Fitting an antibody to a patch of acids and hydrophobic side chains

How does one antibody satisfy two kinds of surface at once? This site on the DUF4469 domain-containing protein from Parabacteroides goldsteinii sets acidic side chains, which are costly to bury without a polar partner, beside valines, alanines and prolines, which call for a close nonpolar fit. All structures and binding effects here are computed rather than measured, and they may be mistaken.

The target sequence: MIDVIINGTNEEMPTVTTLYDVFTKTTNAKLTPGNTLNGKGNRVKIAGSEDKEVGFFFIDATDETKVVAVPETAISRNEPSNFAFIIPALPNGNYYLEIATQYGGQSTKILKEVRRSRFPYLLQVGSGGSDRPEIE

The starting antibody Fv: VH: EVQLVESGGGLVQPGGSLRLSCAASGFTFSDSFMSWVRQAPGKGPEWVANIDDYRGITHYVDSVKGRFTISRDNAKNSLYLQMNSLRAEDTAVYYCARLSRRRLALDYWGQGTLVTVSS VL: DIQMTQSPSSLSASVGDRVTVTCRASEFILFDLNWYQQKPGKAPKVLIYAATALQSGVPSRFSGSGSGTDFTLTISSLQPEDFATYYCQQGYFDLFTFGQGTKLEIK

Co-folded model of the target and the binder:
């Protein structure tokens, strides 16, 4: 078989398609710190070398220099098409979720470079007040 | 083997300037977030500044804002701290450290370089 | 600013003792808490990250617990090489704060 398939791109990006906030039972809209976020997508498995910054990252929508990482120990499900993790402590406000991974799609080997993509919907913590959980 | 080696410390008068350097090896420096942490004699560590891997985004502790500038040169695997308008309270051992955001930790530290600010 | 308060400030114990050090954050940080060990003349070394996870190469006698604002480092059976100063640290929004430290001395 000598057919050569020429792809328009040699790199396939991770894509988060759906985020479900378990506590509020809402889709693509809300985050509840300390509770579970379920996600779906394509190539959303987190994999990478020890020295690469792979994972899930919340970026403050009003100041994108403010980033909160989801630590690897908070990820309870890590599969090519879906994931679950505990949402970190986040002040009230709006956030983007970014995924960063070296997962290549169909093999046990990892990509050389980290692939990143941002979920396009803003995600809200709180209702505009100080709804951040207080534990004391 | 991850190695971080600081240099450029020394004695300087108040109001003076110093530039610290950190040579990195054993990891992909351009993919890493980096930090400066200082420790005054007999005190605990104090985080000073960090810089990310892609956007050059920097954060500083309030006490050094406007006086210190963190920067990096990925081609030379080097991290820098430009320190201006130095004060006696800036006297400390300065450490270069690698930030692992996936672990939320400063996972490798150099051995430090001493900065002394004294008349 | 998030303040980290450690207690006790110093502690003496014998080889084989179970030792506990605490850290309290001024704000809710959930699990964004690390523990570091620093021996005299050396840089700090991370022991525990994300409140409970043991860094590779750290002996299993070290453990971390807690979430929210109150955290504990435990050494289950103290060894002579464990005398050091221990620091907790949080890294919320990439703005890091260390506790003042707990100096552990071996009797």

Numbering is sequential along each chain and follows no antibody scheme. In the starting model, arginines in CDR-H3 face the target's glutamates, while light-chain aromatic rings lie across its prolines. Each mutant is built on the baseline, meaning the best design so far, and compared with it.

Would you keep heavy-chain His59→Asp or drop it? Drop it; predicted binding suffers badly. This CDR-H2 histidine rests against target Thr65 and hydrogen-bonds to its backbone, whereas the mutant has no reliably modelled binding position. Aspartate is shorter and negatively charged, so it probably cannot reproduce the ring's fit.

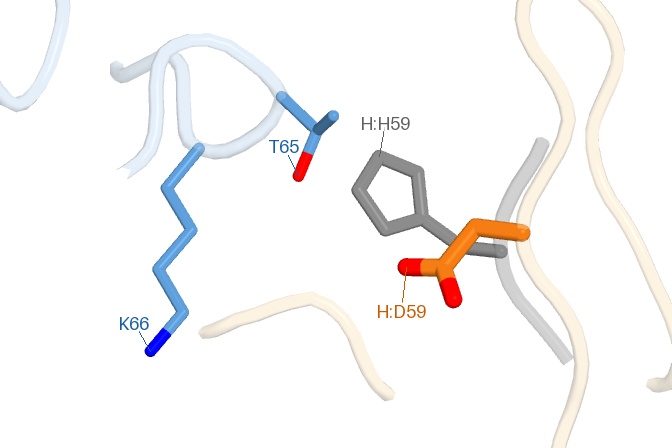
Heavy-chain His59→Asp overlaid on the earlier pose, with the old side chain gray, the new one orange, and target Thr65 and Lys66 blue. Each close-up shows one of several predicted models, with close polar atoms joined by dashes; the text goes by what most predictions agree on, which may be fewer bonds.

Would heavy-chain Tyr54→Asp/light-chain Phe93→Val compromise the antibody's hold? Yes, and severely, by prediction. In the baseline, Tyr54 leans on target Arg116, and Phe93 in CDR-L3 nestles among target Lys66, Val67, Val68, Pro91 and Tyr95. The mutant cannot be placed with confidence. Losing broad aromatic surfaces is a plausible cause, though the damage cannot be divided between the substitutions.

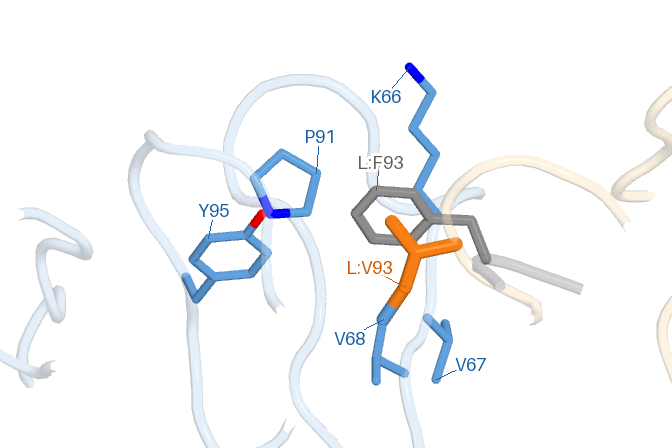
Light-chain Phe93→Val beside target Lys66, Val67, Val68, Pro91 and Tyr95.

Does heavy-chain His59→Glu/Arg102→Thr gain or lose affinity? It is predicted to lose a great deal. Arg102 forms a salt bridge with target Glu72 and hydrogen-bonds to the backbone of target Ser49 and Lys52. Threonine has neither that reach nor that charge, and the histidine against target Thr65 disappears too. No convincing complex emerges, and either change could be responsible.

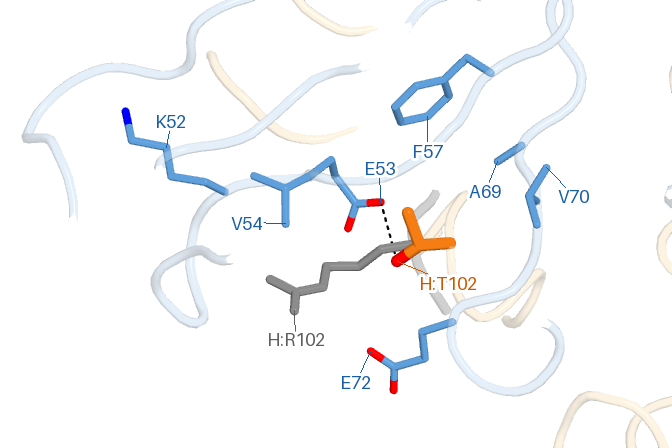
Heavy-chain Arg102→Thr with target residues including Lys52, Glu53 and Glu72.

Does heavy-chain Thr28→Ser/light-chain Tyr92→Leu push affinity up or down? Up, by a large computed margin. In CDR-H1, serine keeps the backbone hydrogen bond to target Asp51, while threonine's side-chain bond gives way to simple contact. In CDR-L3, tyrosine touches target Ala89, Pro91 and Arg132, whereas leucine settles against Val68 and Pro91. Heavy-chain Arg101 also picks up target Ala69. Leucine may suit this nonpolar patch better, but neither substitution is tested alone. Both enter the baseline.

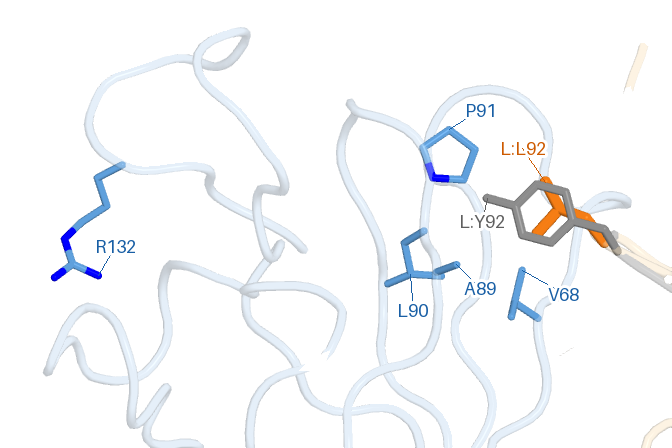
Light-chain Tyr92→Leu near target Val68, Ala89, Pro91 and Arg132.

Is heavy-chain Arg101→Gln one to keep or drop? Either way; predicted binding hardly shifts. Arginine lies along target Phe57, Val67 and Ala69 and bonds through its backbone to target Glu53, while glutamine just rests against Glu53. Among other rearrangements, heavy-chain Arg55 now meets target Val67 and heavy-chain Arg102 bonds to the backbone of target Gly48, which may offset the losses. The baseline retains arginine.

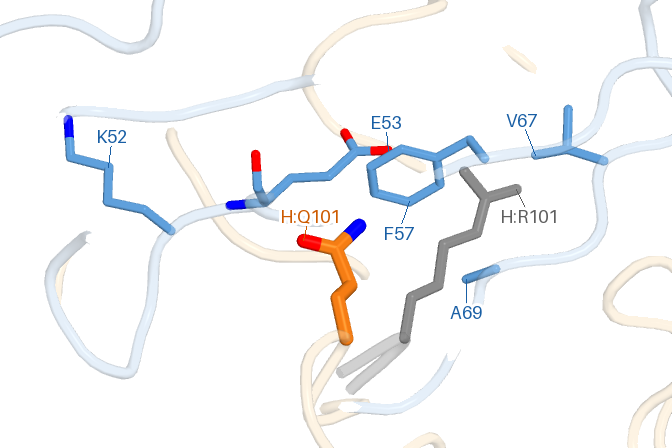
Heavy-chain Arg101→Gln among target Glu53, Phe57, Val67 and Ala69.

Is heavy-chain Asp31→Glu/light-chain Phe93→Leu likely to loosen the grip? Yes, the modelled hold weakens. Glutamate preserves the salt bridge to target Lys52. Leucine still reaches target Val68 and Pro91, but gives up Lys66, Val67 and Tyr95, and heavy-chain Arg101 slips off target Phe57 and Val67. Leucine's smaller footprint is the likelier culprit, although a paired change cannot prove it.

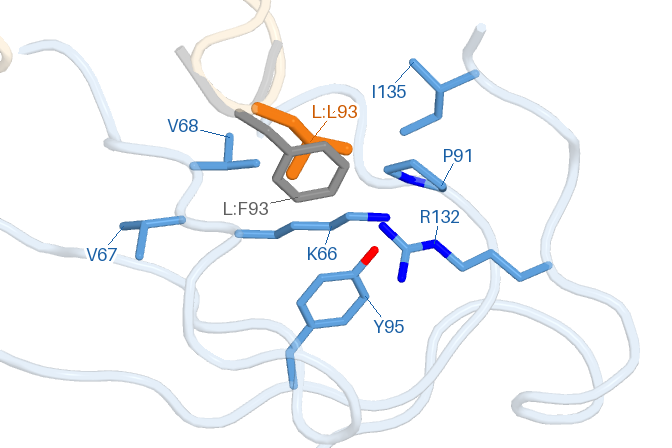
Light-chain Phe93→Leu with target residues including Lys66, Val68, Pro91 and Tyr95.

Is affinity gained or lost with heavy-chain His59→Tyr/light-chain Leu30→Pro? Lost, and heavily, in the prediction. Tyrosine keeps histidine's interactions with target Thr65. Proline in CDR-L1 keeps leucine's contacts with target Gly34 and Pro88 and adds Pro33 and Ala89. Elsewhere, contacts both appear and vanish, so they do not explain such a drop. Proline might strain its loop, or the larger tyrosine might fit awkwardly.

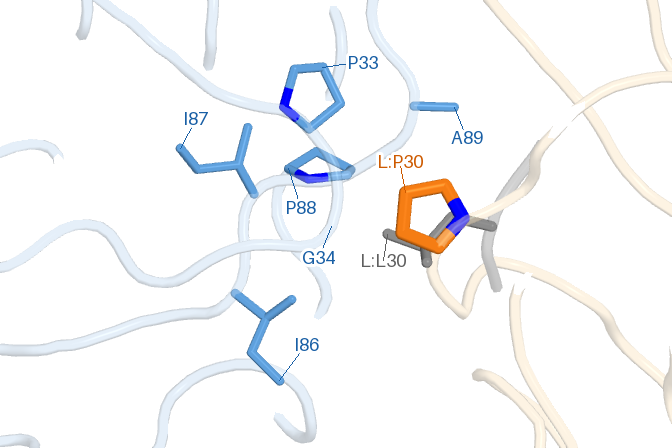
Light-chain Leu30→Pro beside target Pro33, Gly34, Pro88 and Ala89.

Which way does light-chain Phe31→Thr move affinity? Down, according to the calculation. This CDR-L1 ring spans target Pro71, Ala74, Ile86 and Pro88, while threonine makes no lasting contact. With nothing else substituted, the natural inference is that a small polar side chain leaves this hydrophobic patch uncovered.

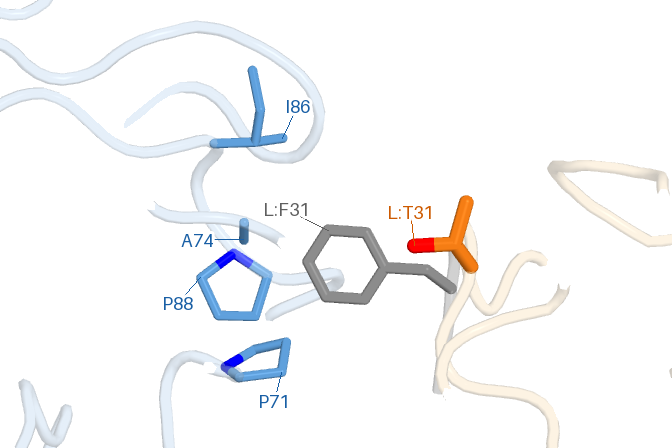
Light-chain Phe31→Thr facing target Pro71, Ala74, Ile86 and Pro88.

Should heavy-chain Ser100→Asn stay or go? It should stay; predicted binding improves. Serine only grazes target Glu53, and asparagine has no persistent target contact, so the benefit looks indirect. Next door, Arg101 trades its backbone hydrogen bond to target Glu53 for a salt bridge, and Arg102 gains a bond to the backbone of target Gly48. Asparagine may favor a CDR-H3 shape that presents these arginines better, even though heavy-chain Phe33 and Tyr54 lose interactions. Asn100 joins the baseline.

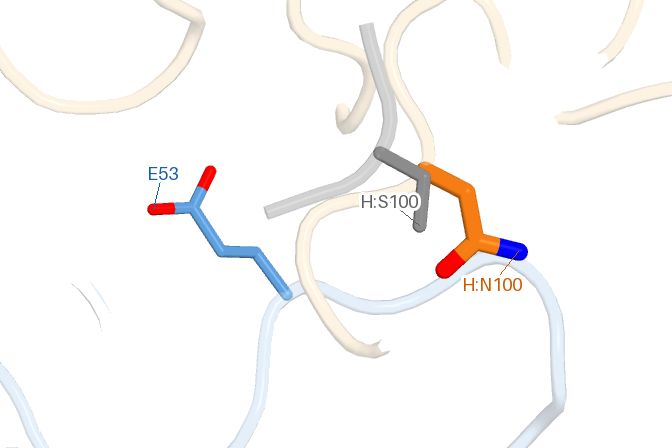
Heavy-chain Ser100→Asn near target Glu53.

Would heavy-chain Asp53→Asn/light-chain Phe96→Tyr weaken the hold? Yes, it is expected to. Asparagine removes a negative charge near target Glu53, which sounds helpful, and only brushes that residue and target Arg116. Neither ring at light-chain position 96 engages the target consistently. The contacts leave this loss unexplained.

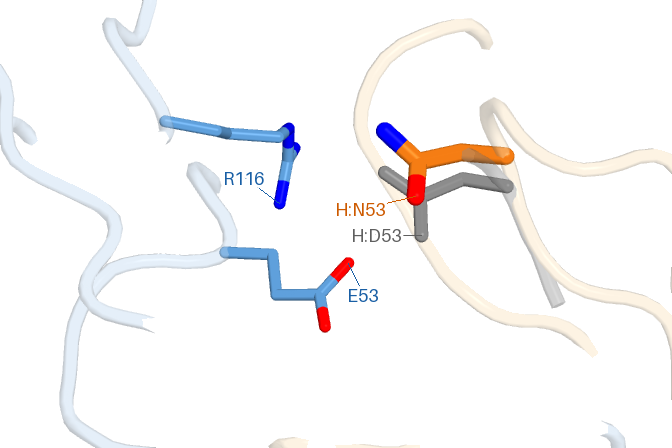
Heavy-chain Asp53→Asn with target Glu53 and Arg116.

Does heavy-chain Asp31→Ser gain or lose affinity against the baseline? Neither; computed affinity is about the same. The salt bridge to target Lys52 becomes a hydrogen bond, and the side chain still lies against the lysine. A neutral polar partner seems sufficient here. The baseline keeps Asp31.

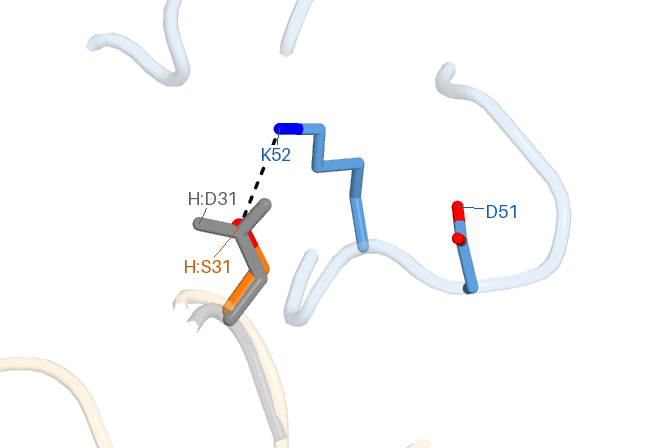
Heavy-chain Asp31→Ser beside target Asp51 and Lys52.

Does heavy-chain Arg55→Tyr/light-chain Phe93→Asp send affinity up or down? Far down, by prediction. Tyrosine cannot replace Arg55's salt bridge to target Glu98, although it removes a positive charge near target Arg118. Aspartate brings a charge to the largely nonpolar spot around target Val68, Pro91 and Tyr95. Either change could be costly, and the mutant yields no trustworthy bound structure to inspect.

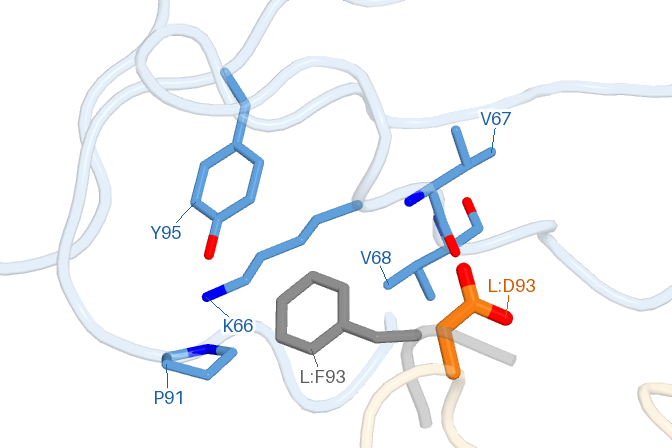
Light-chain Phe93→Asp overlaid on the earlier pose, with target Lys66, Val67, Val68, Pro91 and Tyr95.

Would you keep or drop heavy-chain Phe33→Val/Asp53→Asn? Either would do; modelled binding barely moves. Phe33 in CDR-H1 has no stable target contact in this baseline, and both new side chains merely skim target Glu53. Easing the repulsion there brings no evident benefit in this pairing, and neither substitution is carried forward.

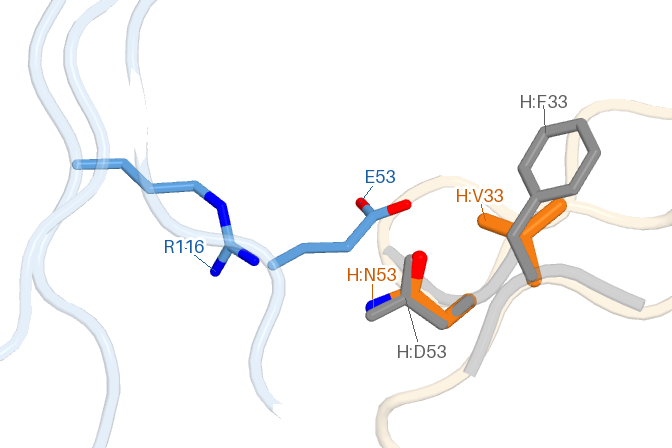
Heavy-chain Phe33→Val/Asp53→Asn near target Glu53 and Arg116.

Would heavy-chain Phe33→Val alone compromise the hold? Unlikely; the predicted hold stays about the same. Valine lightly touches target Glu53, and heavy-chain Arg55 settles against target Phe57 and Val67. The ring appears dispensable, and comparison with the previous mutant suggests that heavy-chain Asp53→Asn is roughly neutral too. The baseline is unchanged.

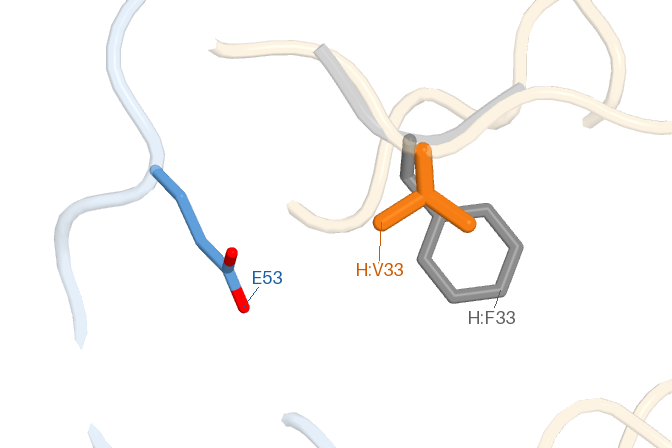
Heavy-chain Phe33→Val beside target Glu53.

Does heavy-chain Asp31→Ser/light-chain Phe96→Tyr gain affinity or lose it? It loses predicted affinity. Serine still touches target Lys52, now without a salt bridge or hydrogen bond, and position 96 again makes no sustained target contact. Because Asp31→Ser alone is neutral, suspicion falls on Phe96→Tyr, which also appears in an earlier weakened mutant. Its added hydroxyl might disturb the antibody's own packing, though the target contacts cannot show that.

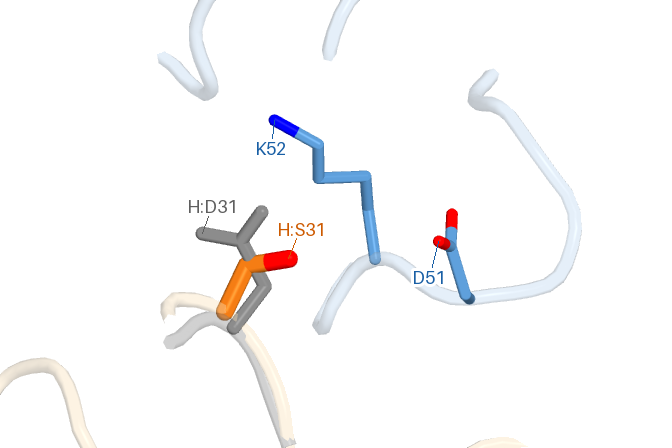
Heavy-chain Asp31→Ser in the paired mutant, with target Asp51 and Lys52.

The best design overall combines heavy-chain Thr28→Ser/Ser100→Asn with light-chain Tyr92→Leu. It is predicted to bind far better than the starting antibody, and its interface is modelled with confidence.

Its sequence: VH: EVQLVESGGGLVQPGGSLRLSCAASGFSFSDSFMSWVRQAPGKGPEWVANIDDYRGITHYVDSVKGRFTISRDNAKNSLYLQMNSLRAEDTAVYYCARLNRRRLALDYWGQGTLVTVSS VL: DIQMTQSPSSLSASVGDRVTVTCRASEFILFDLNWYQQKPGKAPKVLIYAATALQSGVPSRFSGSGSGTDFTLTISSLQPEDFATYYCQQGLFDLFTFGQGTKLEIK

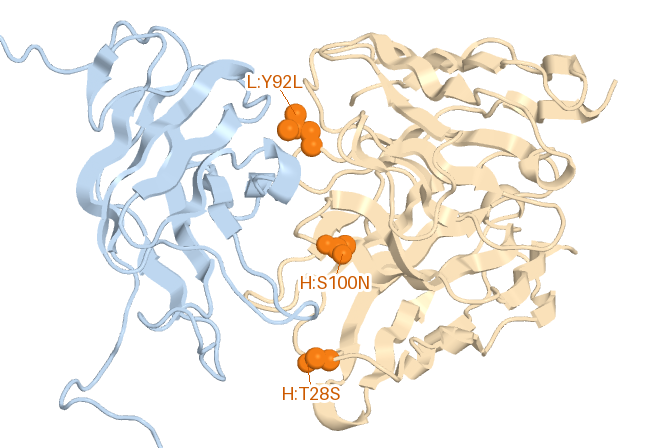
The final complex, with the target pale blue, the antibody pale orange, and side chains that differ from the start as orange spheres.

What does this target want from a binder? On its hydrophobic side, the predictions favor broad nonpolar coverage from the light chain: Phe31 over target Pro71, Ala74 and Ile86, and Leu92 and Phe93 around target Val68 and Pro91. The evidence for Phe31 is direct. Leu92 improves the design in partnership with heavy-chain Ser28, and every mutant replacing Phe93 fares worse, though each carries another substitution.

On the acidic side, the favored design places heavy-chain Arg102 against the backbone of target Gly48 and Ser49 and heavy-chain Arg103 against target Glu72, with Asn100 apparently supporting their loop. The predictions also favor keeping heavy-chain His59 beside target Thr65. Some positions are more forgiving: the heavy chain tolerates serine at 31, valine at 33 and, before Asn100 is introduced, glutamine at 101.

The changes to avoid are an acid at heavy-chain position 59 and smaller or polar replacements for the light-chain phenylalanines at 31 and 93. Paired mutants also counsel caution about removing heavy-chain Tyr54, Arg55 or Arg102, combining heavy-chain Tyr59 with light-chain Pro30, and adding a hydroxyl to light-chain Phe96.